Engineer: What is the target?

Analyst: A protein adenylyltransferase from Methanosarcinaceae, possibly just one domain of it. The site spans loops, helices and strands, mixing charged and hydrophobic side chains.

Engineer: The target sequence is MENADRHKELFEKISLFLQKEGATKVAVFGSYARGEEKPESDIDILVEFSETKGLLTLVRIERELSELLRLKVDLLTEESISPYLIDGIKREAKVIST

The starting antibody Fv is VH: EVQLVESGGGLVQPKGSLKLSCAASGFTFTDYRMNWVRQAPGKGLEWVARIEKEVRGFVTYYADSVKDRFTISRDDSQSMLYLQMNNLKTEDTAMYYCVRGSPSYWGQGTSVTVSS VL: DIQMTQSPASLSASVGETVTITCRASGNIHGQLAWFQQKQGKSPQLLVYNADILLDGVPSRFSGSGSGTQYSLKINSLQPEDFGSYYCQHWGSDKWTFGGGTKLEIK

The predicted pose of the binder on its target:
Amino acid sequence: MENADRHKELFEKISLFLQKEGATKVAVFGSYARGEEKPESDIDILVEFSETKGLLTLVRIERELSELLRLKVDLLTEESISPYLIDGIKREAKVIST
Amino acid sequence: EVQLVESGGGLVQPKGSLKLSCAASGFTFTDYRMNWVRQAPGKGLEWVARIEKEVRGFVTYYADSVKDRFTISRDDSQSMLYLQMNNLKTEDTAMYYCVRGSPSYWGQGTSVTVSS
Amino acid sequence: DIQMTQSPASLSASVGETVTITCRASGNIHGQLAWFQQKQGKSPQLLVYNADILLDGVPSRFSGSGSGTQYSLKINSLQPEDFGSYYCQHWGSDKWTFGGGTKLEIK
């Protein structure tokens, strides 16, 4: 939660953008979840949509969000993550708002 | 403290092979995509290859000048990055840098000379 | 693939002068540009990310600017330690692209 406080404006931008694309849950994982990030760090996002998105649509959303933030964005759904990784990612993920 | 230490450079004949290594420490290696960048003597910087994180499927990308001759790989359990270089040409002569993707951090480089 | 055209290729200036180095991208890169300094015999060091954000510890005499396809690095009140080579980099696609470099020599 302290990471969410440090990044309130950033996380609000992410949430609003993804909600317009149909997101129902947005969380960060990786360096942003562990408090290891620097201002120029990539941001790892775990997202849930109300309806499954196709691969090309996910790539477009990811690219447009990265352009908006001027950060490299890794936008992932649970379905896109290896079953061997997903439990660990969900354990560290921090919901950033909705 | 972040450290990237390249090794494995040296003198090699054309059409030869060489494997570069990069030992990473001071950060969570699995969070980062990794790159090789090279610089020929007296020349500018040239990106060579990238390997993605495991969560992105370890996807690899190559500059056209090295595609099909070079192979980038990583060992996350040992925090190591590798560059296997085959069918070397004199134009591959350069300092090779191990580079962490954003935030950017560069190793000291390892020198490769391809000469008959 | 995005091409980066950096100019000038070399530049000679006196201590205290203000210099500007430019990069032009072949298409819109949305501010996804970094600037690096490389002193002779050393690896490159990041100065500016996202076109205009100075890395902590970089002197305030450095500044980046630009948008779209046109970007600049400005060095005010040039100091002797500023000589070396400078590179721009586009990082926003699957492949990184560097500008050709600018060698800055102090008179």

Analyst: Numbering runs sequentially along each chain. Antibody residues carry VH or VL, and all others belong to the target. Every structure and outcome here is computed, not measured. Each mutant is compared with the template, the best design so far.

Engineer: How does VL I53N+L55K alter the interaction?

Analyst: The predicted interaction is enhanced, so this becomes the template. In CDR-L2, VL Ile53 and Leu55 only graze Arg70 and Glu40, and their replacements make no lasting contact. Elsewhere, VH Val55 gains Phe29, and VH Arg50 no longer sits near the like charge of Lys72. The contacts at the mutated positions don't explain the gain.

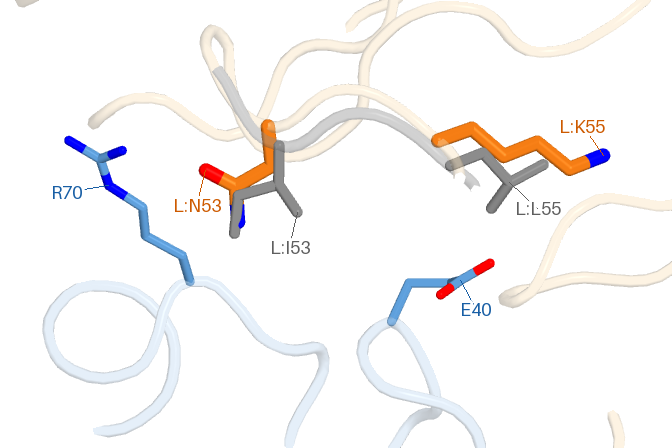
VL I53N+L55K near Glu40 and Arg70, with old side chains gray, new ones orange and target residues blue. Only one of the repeated predictions is pictured each time, with dashes for its possible hydrogen bonds; only those that persist from model to model count as bonds in the text.

Engineer: What is the binding consequence of VH R56K + VL Y49W?

Analyst: Enhanced binding is predicted, and both mutations carry forward. In CDR-H2, VH Lys56 keeps arginine's salt bridges to Glu62 and Asp74 but leaves Leu76. At framework position VL 49, tryptophan keeps tyrosine's contacts with Pro39 and Glu40 and adds Leu71. The larger ring may help, though neither mutation is isolated.

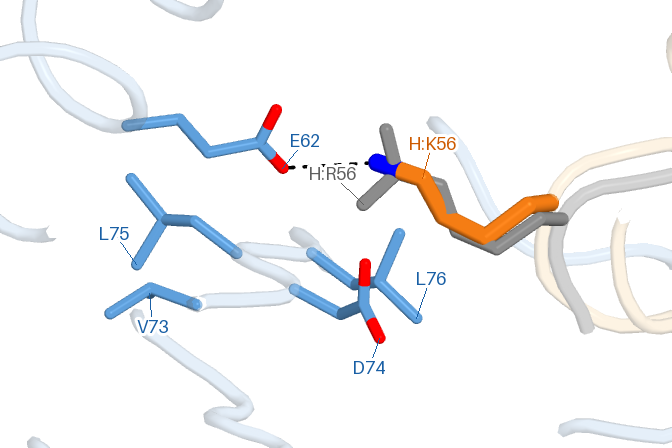
VH R56K beside Glu62, Asp74 and Leu76.

Engineer: How does VH K56R+S102D affect affinity?

Analyst: Predicted affinity decreases, so the template stays. VH Arg56 keeps both salt bridges and regains Leu76. In CDR-H3, VH Ser102 lightly touches the Glu40 to Asp42 loop, and aspartate puts a negative charge beside that acidic stretch, a plausible cost.

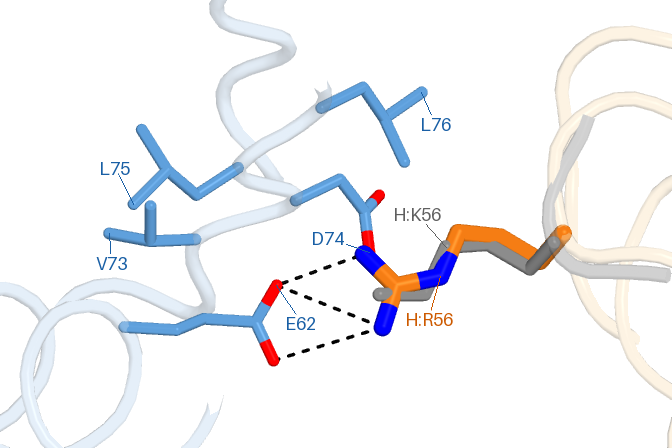
VH K56R beside Glu62, Asp74 and Leu76.

Engineer: What does VH V55D+P103T do to affinity?

Analyst: It lowers it sharply in the prediction, and no reliable binding arrangement emerges. In the template, VH Val55 rests against Leu76, Ile81 and Leu85, and VH Pro103 against Glu40 and Ser41. Putting a charge into a hydrophobic patch could be costly, as could losing proline's rigidity.

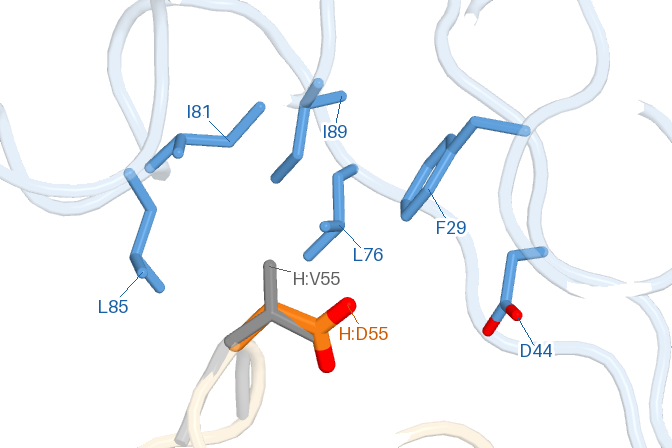
VH V55D among Phe29, Leu76, Ile81 and Leu85.

Engineer: How does the interaction change with VH V55Y + VL K55E?

Analyst: The modelled interaction is diminished. VH Tyr55 meets Phe29, Leu76 and Ile89 and hydrogen-bonds to Asp44, but VH Lys56 loses its Asp74 salt bridge. VL Glu55 brings a like charge near Glu40. Crowding by the ring or repulsion might be responsible.

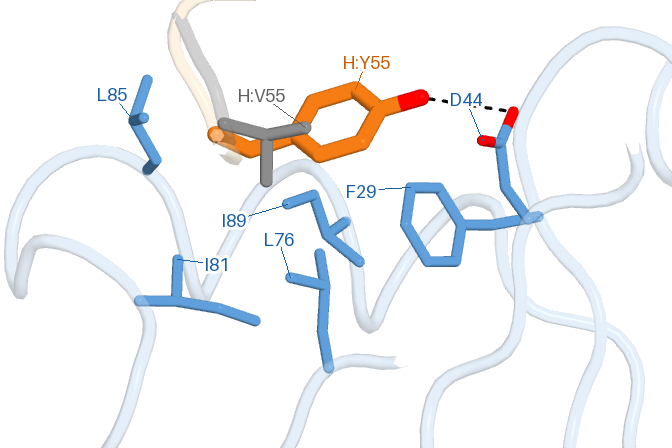
VH V55Y among Phe29, Asp44, Leu76 and Ile89.

Engineer: What follows for binding from VH K53R+S102L?

Analyst: Reduced binding is expected. In CDR-H2, VH Arg53 keeps lysine's salt bridges to Asp44 and Asp74 but no longer lies snugly against Asp74. VH Leu102, like serine, only brushes the target, and may suit these polar surroundings less well.

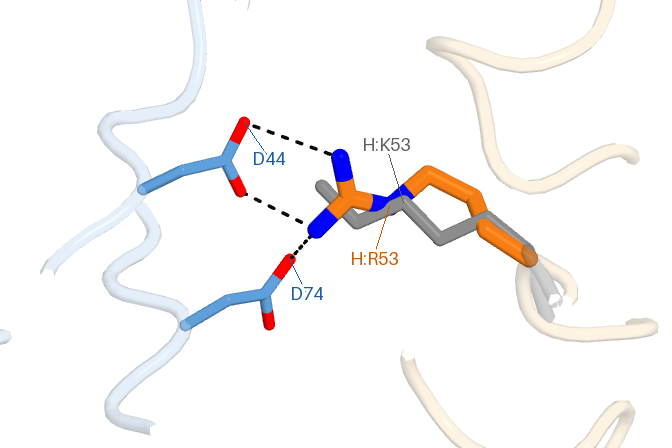
VH K53R beside Asp44 and Asp74.

Engineer: What is the effect of VH R33L+K56T on affinity?

Analyst: Computed affinity decreases. In CDR-H1, VH Leu33 keeps arginine's contact with Lys72 but loses salt bridges to Asp42 and Asp74. VH Thr56 loses those to Glu62 and Asp74. Removing both charges from this acidic surface may outweigh a new bridge between VH Glu52 and Lys72.

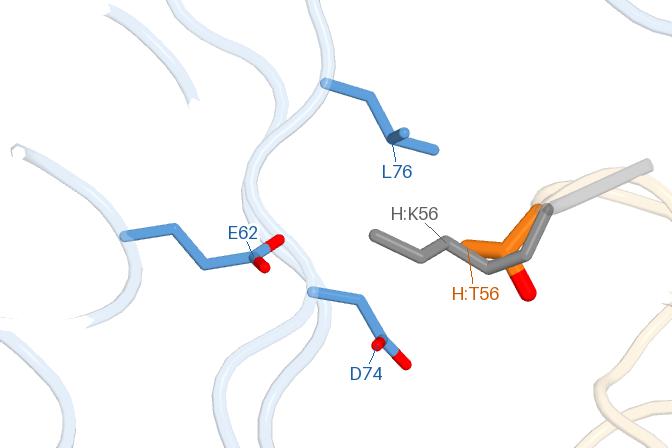
VH K56T beside Glu62, Asp74 and Leu76.

Engineer: And what does VH R33H+G101N do to affinity?

Analyst: It raises predicted affinity, making this the template. VH His33 trades arginine's salt bridges for a hydrogen bond to Asp74. VH Asn101 grazes Asp42 and Lys72, where glycine had no stable contact. VL Gln32 gains a hydrogen bond to Ser66, and the like-charge pairings of VH Asp31 with Glu36 and VH Glu52 with Asp74 disappear. Those shifts may contribute, and position 33 apparently can do without its salt bridges.

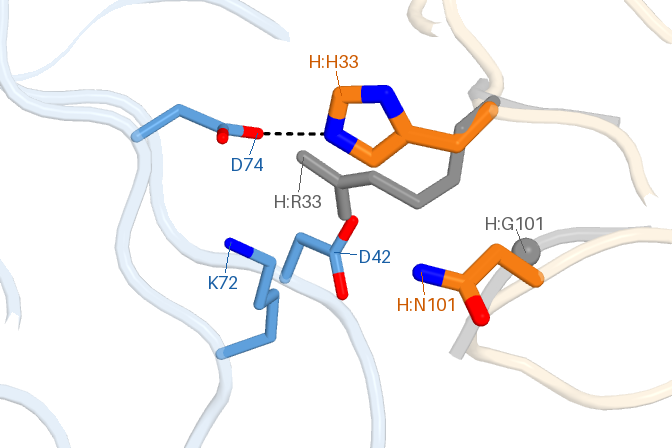
VH R33H+G101N near Asp42, Lys72 and Asp74.

Engineer: How does VL N50L+D56N alter the interaction?

Analyst: The predicted interaction is greatly diminished. In CDR-L2, VL Leu50 keeps its backbone hydrogen bond to Arg70, but cannot make asparagine's side-chain bond to that residue's backbone. VL Asn56 loses aspartate's faint contact with Pro39. VL Gln32 also releases Ser66 and Glu67, and VL Trp49 releases Leu71, suggesting a wider loosening.

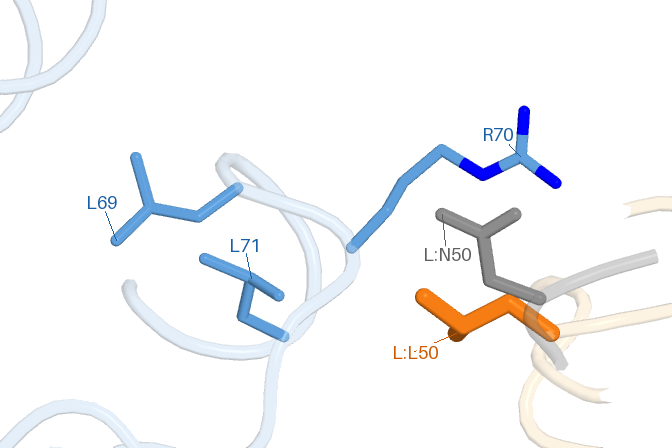
VL N50L beside Leu69, Arg70 and Leu71.

Engineer: What does VL W49L+A51S mean for binding?

Analyst: Reduced binding, by the prediction. VL Leu49 holds Pro39 and Glu40 but loses Leu71, while VL Ser51 skims Arg70 just as alanine does. The smaller side chain at 49 is the likelier cause.

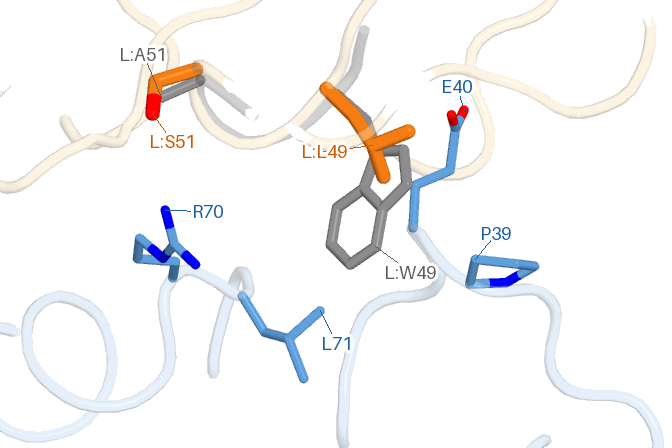
VL W49L+A51S near Pro39, Glu40, Arg70 and Leu71.

Engineer: How does affinity respond to VL N53Y+W91Y?

Analyst: Predicted affinity decreases steeply. VL Tyr53 gains Pro39. In CDR-L3, however, VL Trp91 lies against Arg70 and Leu71, whereas tyrosine hardly reaches Arg70. The bond from VL Gln32 to Ser66 goes too. Tryptophan's broad face may be what this loop needs.

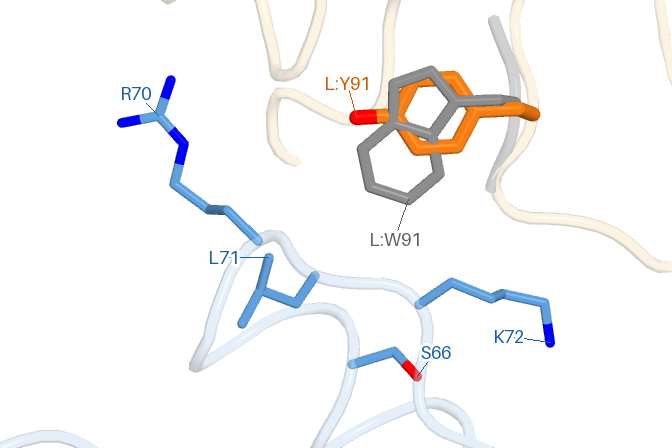
VL W91Y near Ser66, Arg70 and Leu71.

Engineer: What does VH S102H + VL G31L do to affinity?

Analyst: It is expected to lower it. VH His102 keeps serine's hydrogen bond to Asp42 but leaves Ser41, and VL Leu31, in CDR-L1, settles against Arg70. Meanwhile, VH Val55 loses Phe29 and VL Trp49 loses Leu71. The added bulk may disturb the fit elsewhere.

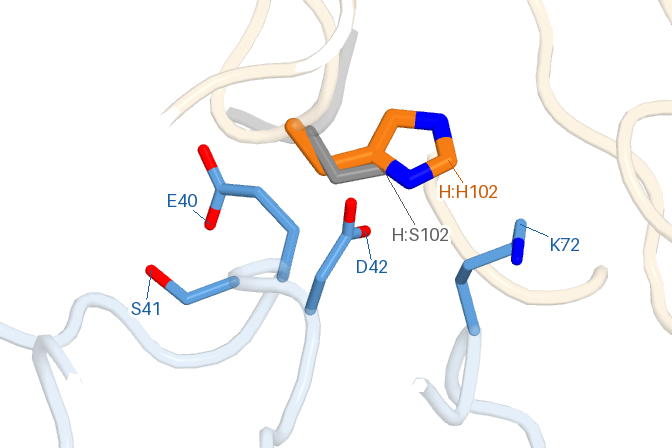
VH S102H beside Glu40, Ser41 and Asp42.

Engineer: How is the interaction altered by VH D31A+K53F?

Analyst: It is strongly diminished in the prediction. VH Ala31 loses aspartate's salt bridge to Arg34. VH Phe53 still touches Asp74 but cannot pair with its charge or that of Asp44. Lost charge pairing probably explains it, though the two mutations' shares are unknown.

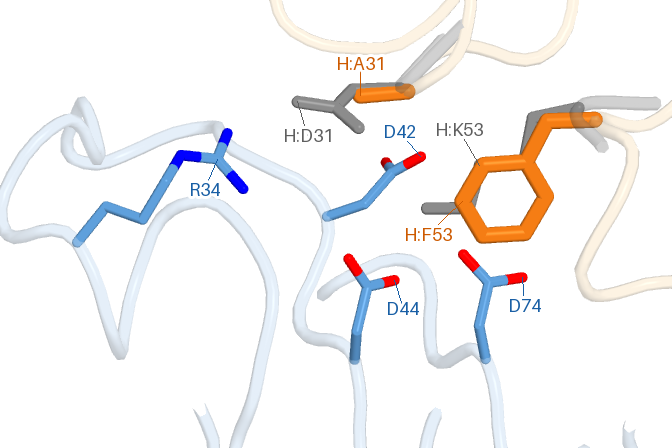
VH D31A+K53F near Arg34, Asp44 and Asp74.

Engineer: What is the binding consequence of VL Q32M+W49Y?

Analyst: Reduced binding is predicted. VL Met32 keeps Glu67 but lacks the amide that bonds to the side chain and backbone of Ser66. VL Tyr49 keeps Pro39 and Glu40 but misses Leu71. Either loss could matter.

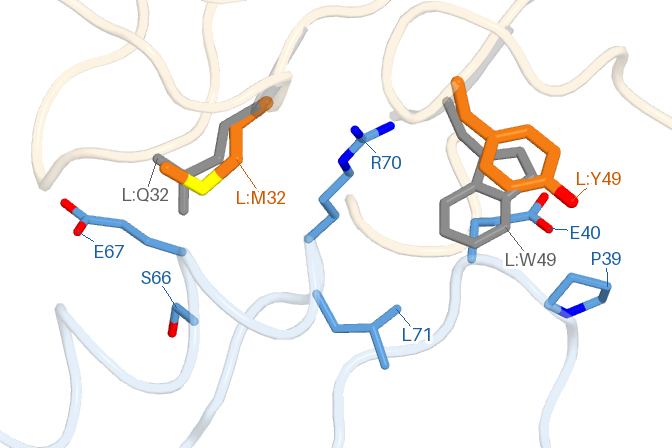
VL Q32M+W49Y near Pro39, Ser66, Glu67 and Leu71.

Engineer: How does VH K56R + VL N50S affect affinity?

Analyst: There is no discernible effect on predicted affinity, so the template stays. VH Arg56 keeps Glu62 and adds an Asp74 salt bridge, contact with Leu76 and a hydrogen bond to the Leu75 backbone. VL Ser50 still bonds to the Arg70 backbone, though its own backbone bond is lost. Both may be tolerated, or their effects may cancel.

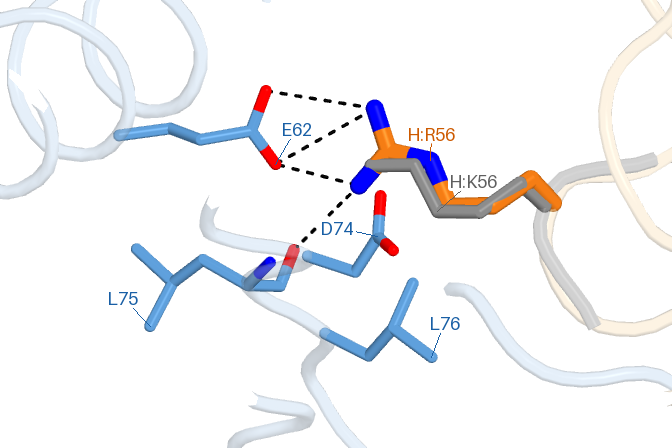
VH K56R beside Glu62, Asp74, Leu75 and Leu76.

Engineer: What does VL H30N+W49Y do to affinity?

Analyst: It lowers computed affinity substantially. VL Asn30 touches Glu67 as histidine does, VL Tyr49 again misses Leu71, and VL Asn50 loses its backbone bond to Arg70. The contacts don't fully account for so large a drop.

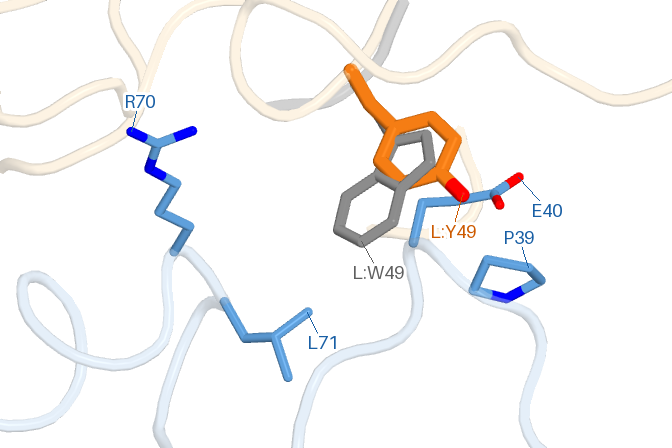
VL W49Y beside Pro39, Glu40 and Leu71.

Engineer: How does VL H30D+W91R change the interaction?

Analyst: The modelled interaction is much diminished. VL Asp30 leaves Glu67, VL Arg91 loses tryptophan's hold on Arg70 and Leu71, and VL Gln32 loses both bonds to Ser66. Each new charge replaces a residue that touched a like-charged one, so repulsion is plausible.

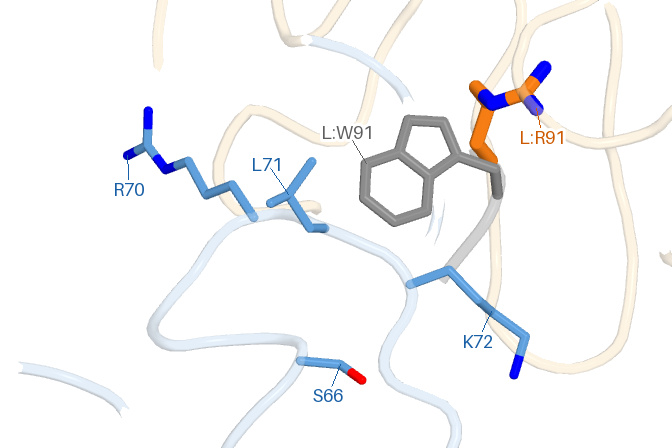
VL W91R near Arg70, Leu71 and Lys72.

Engineer: What follows for binding from VL G31E+D56N?

Analyst: Greatly reduced binding is predicted. VL Glu31 lies against Arg70, which glycine only grazes, but forms no salt bridge. VL Asn56 leaves Pro39, and VL Trp49 loses Leu71. Both mutants containing VL D56N fall sharply, as both replacing VL Gly31 fall to some degree, so the cause is unresolved.

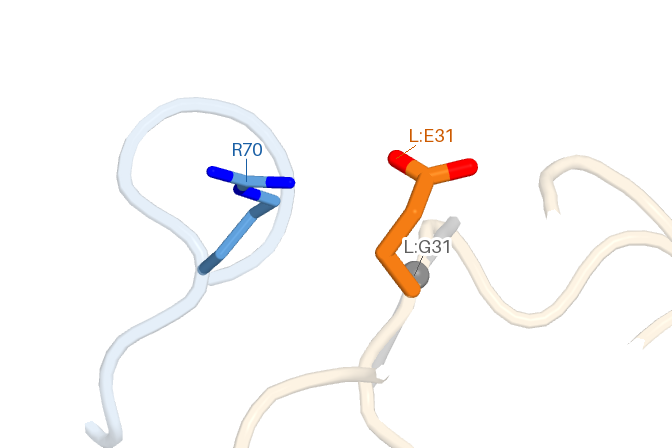
VL G31E beside Arg70.

Engineer: Which design is best overall?

Analyst: The template carrying VH R33H+R56K+G101N and VL Y49W+I53N+L55K. It is predicted to bind far better than the start, with a confidently modelled interface. Its sequence is VH: EVQLVESGGGLVQPKGSLKLSCAASGFTFTDYHMNWVRQAPGKGLEWVARIEKEVKGFVTYYADSVKDRFTISRDDSQSMLYLQMNNLKTEDTAMYYCVRNSPSYWGQGTSVTVSS VL: DIQMTQSPASLSASVGETVTITCRASGNIHGQLAWFQQKQGKSPQLLVWNADNLKDGVPSRFSGSGSGTQYSLKINSLQPEDFGSYYCQHWGSDKWTFGGGTKLEIK

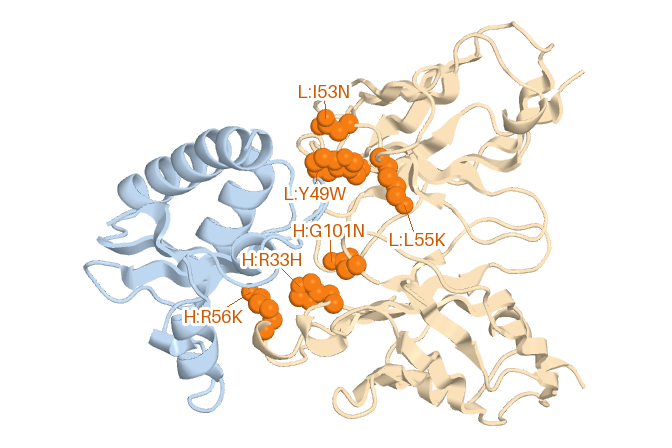
The final complex, with the target pale blue, the binder pale orange and side chains that differ from the start as orange spheres.

Engineer: What does this target want from a binder?

Analyst: Since the mutations come in pairs, single-position preferences are inferences. The predictions favor lysine at VH 53 and a positive charge at VH 56, facing Asp44, Glu62 and Asp74. They also favor VH Asp31 opposite Arg34, and VH His33 bonded to Asp74 with VH Asn101 alongside. A compact hydrophobic residue suits VH 55, against Phe29, Leu76 and Ile89, while VH Ser102 and Pro103 fit the loop around Ser41.

On VL, they favor tryptophans at 49 and 91 reaching Leu71, histidine at 30 against Glu67, glutamine at 32 for Ser66, and a small polar residue at 50 with aspartate at 52 for Arg70.

They disfavor charge at VH 55 or VL 91, smaller side chains in place of those tryptophans, larger ones at VH 102 or VL 31, and replacing VL Asp56 with asparagine. Extra local contacts often fail to improve predicted binding when established ones slip elsewhere.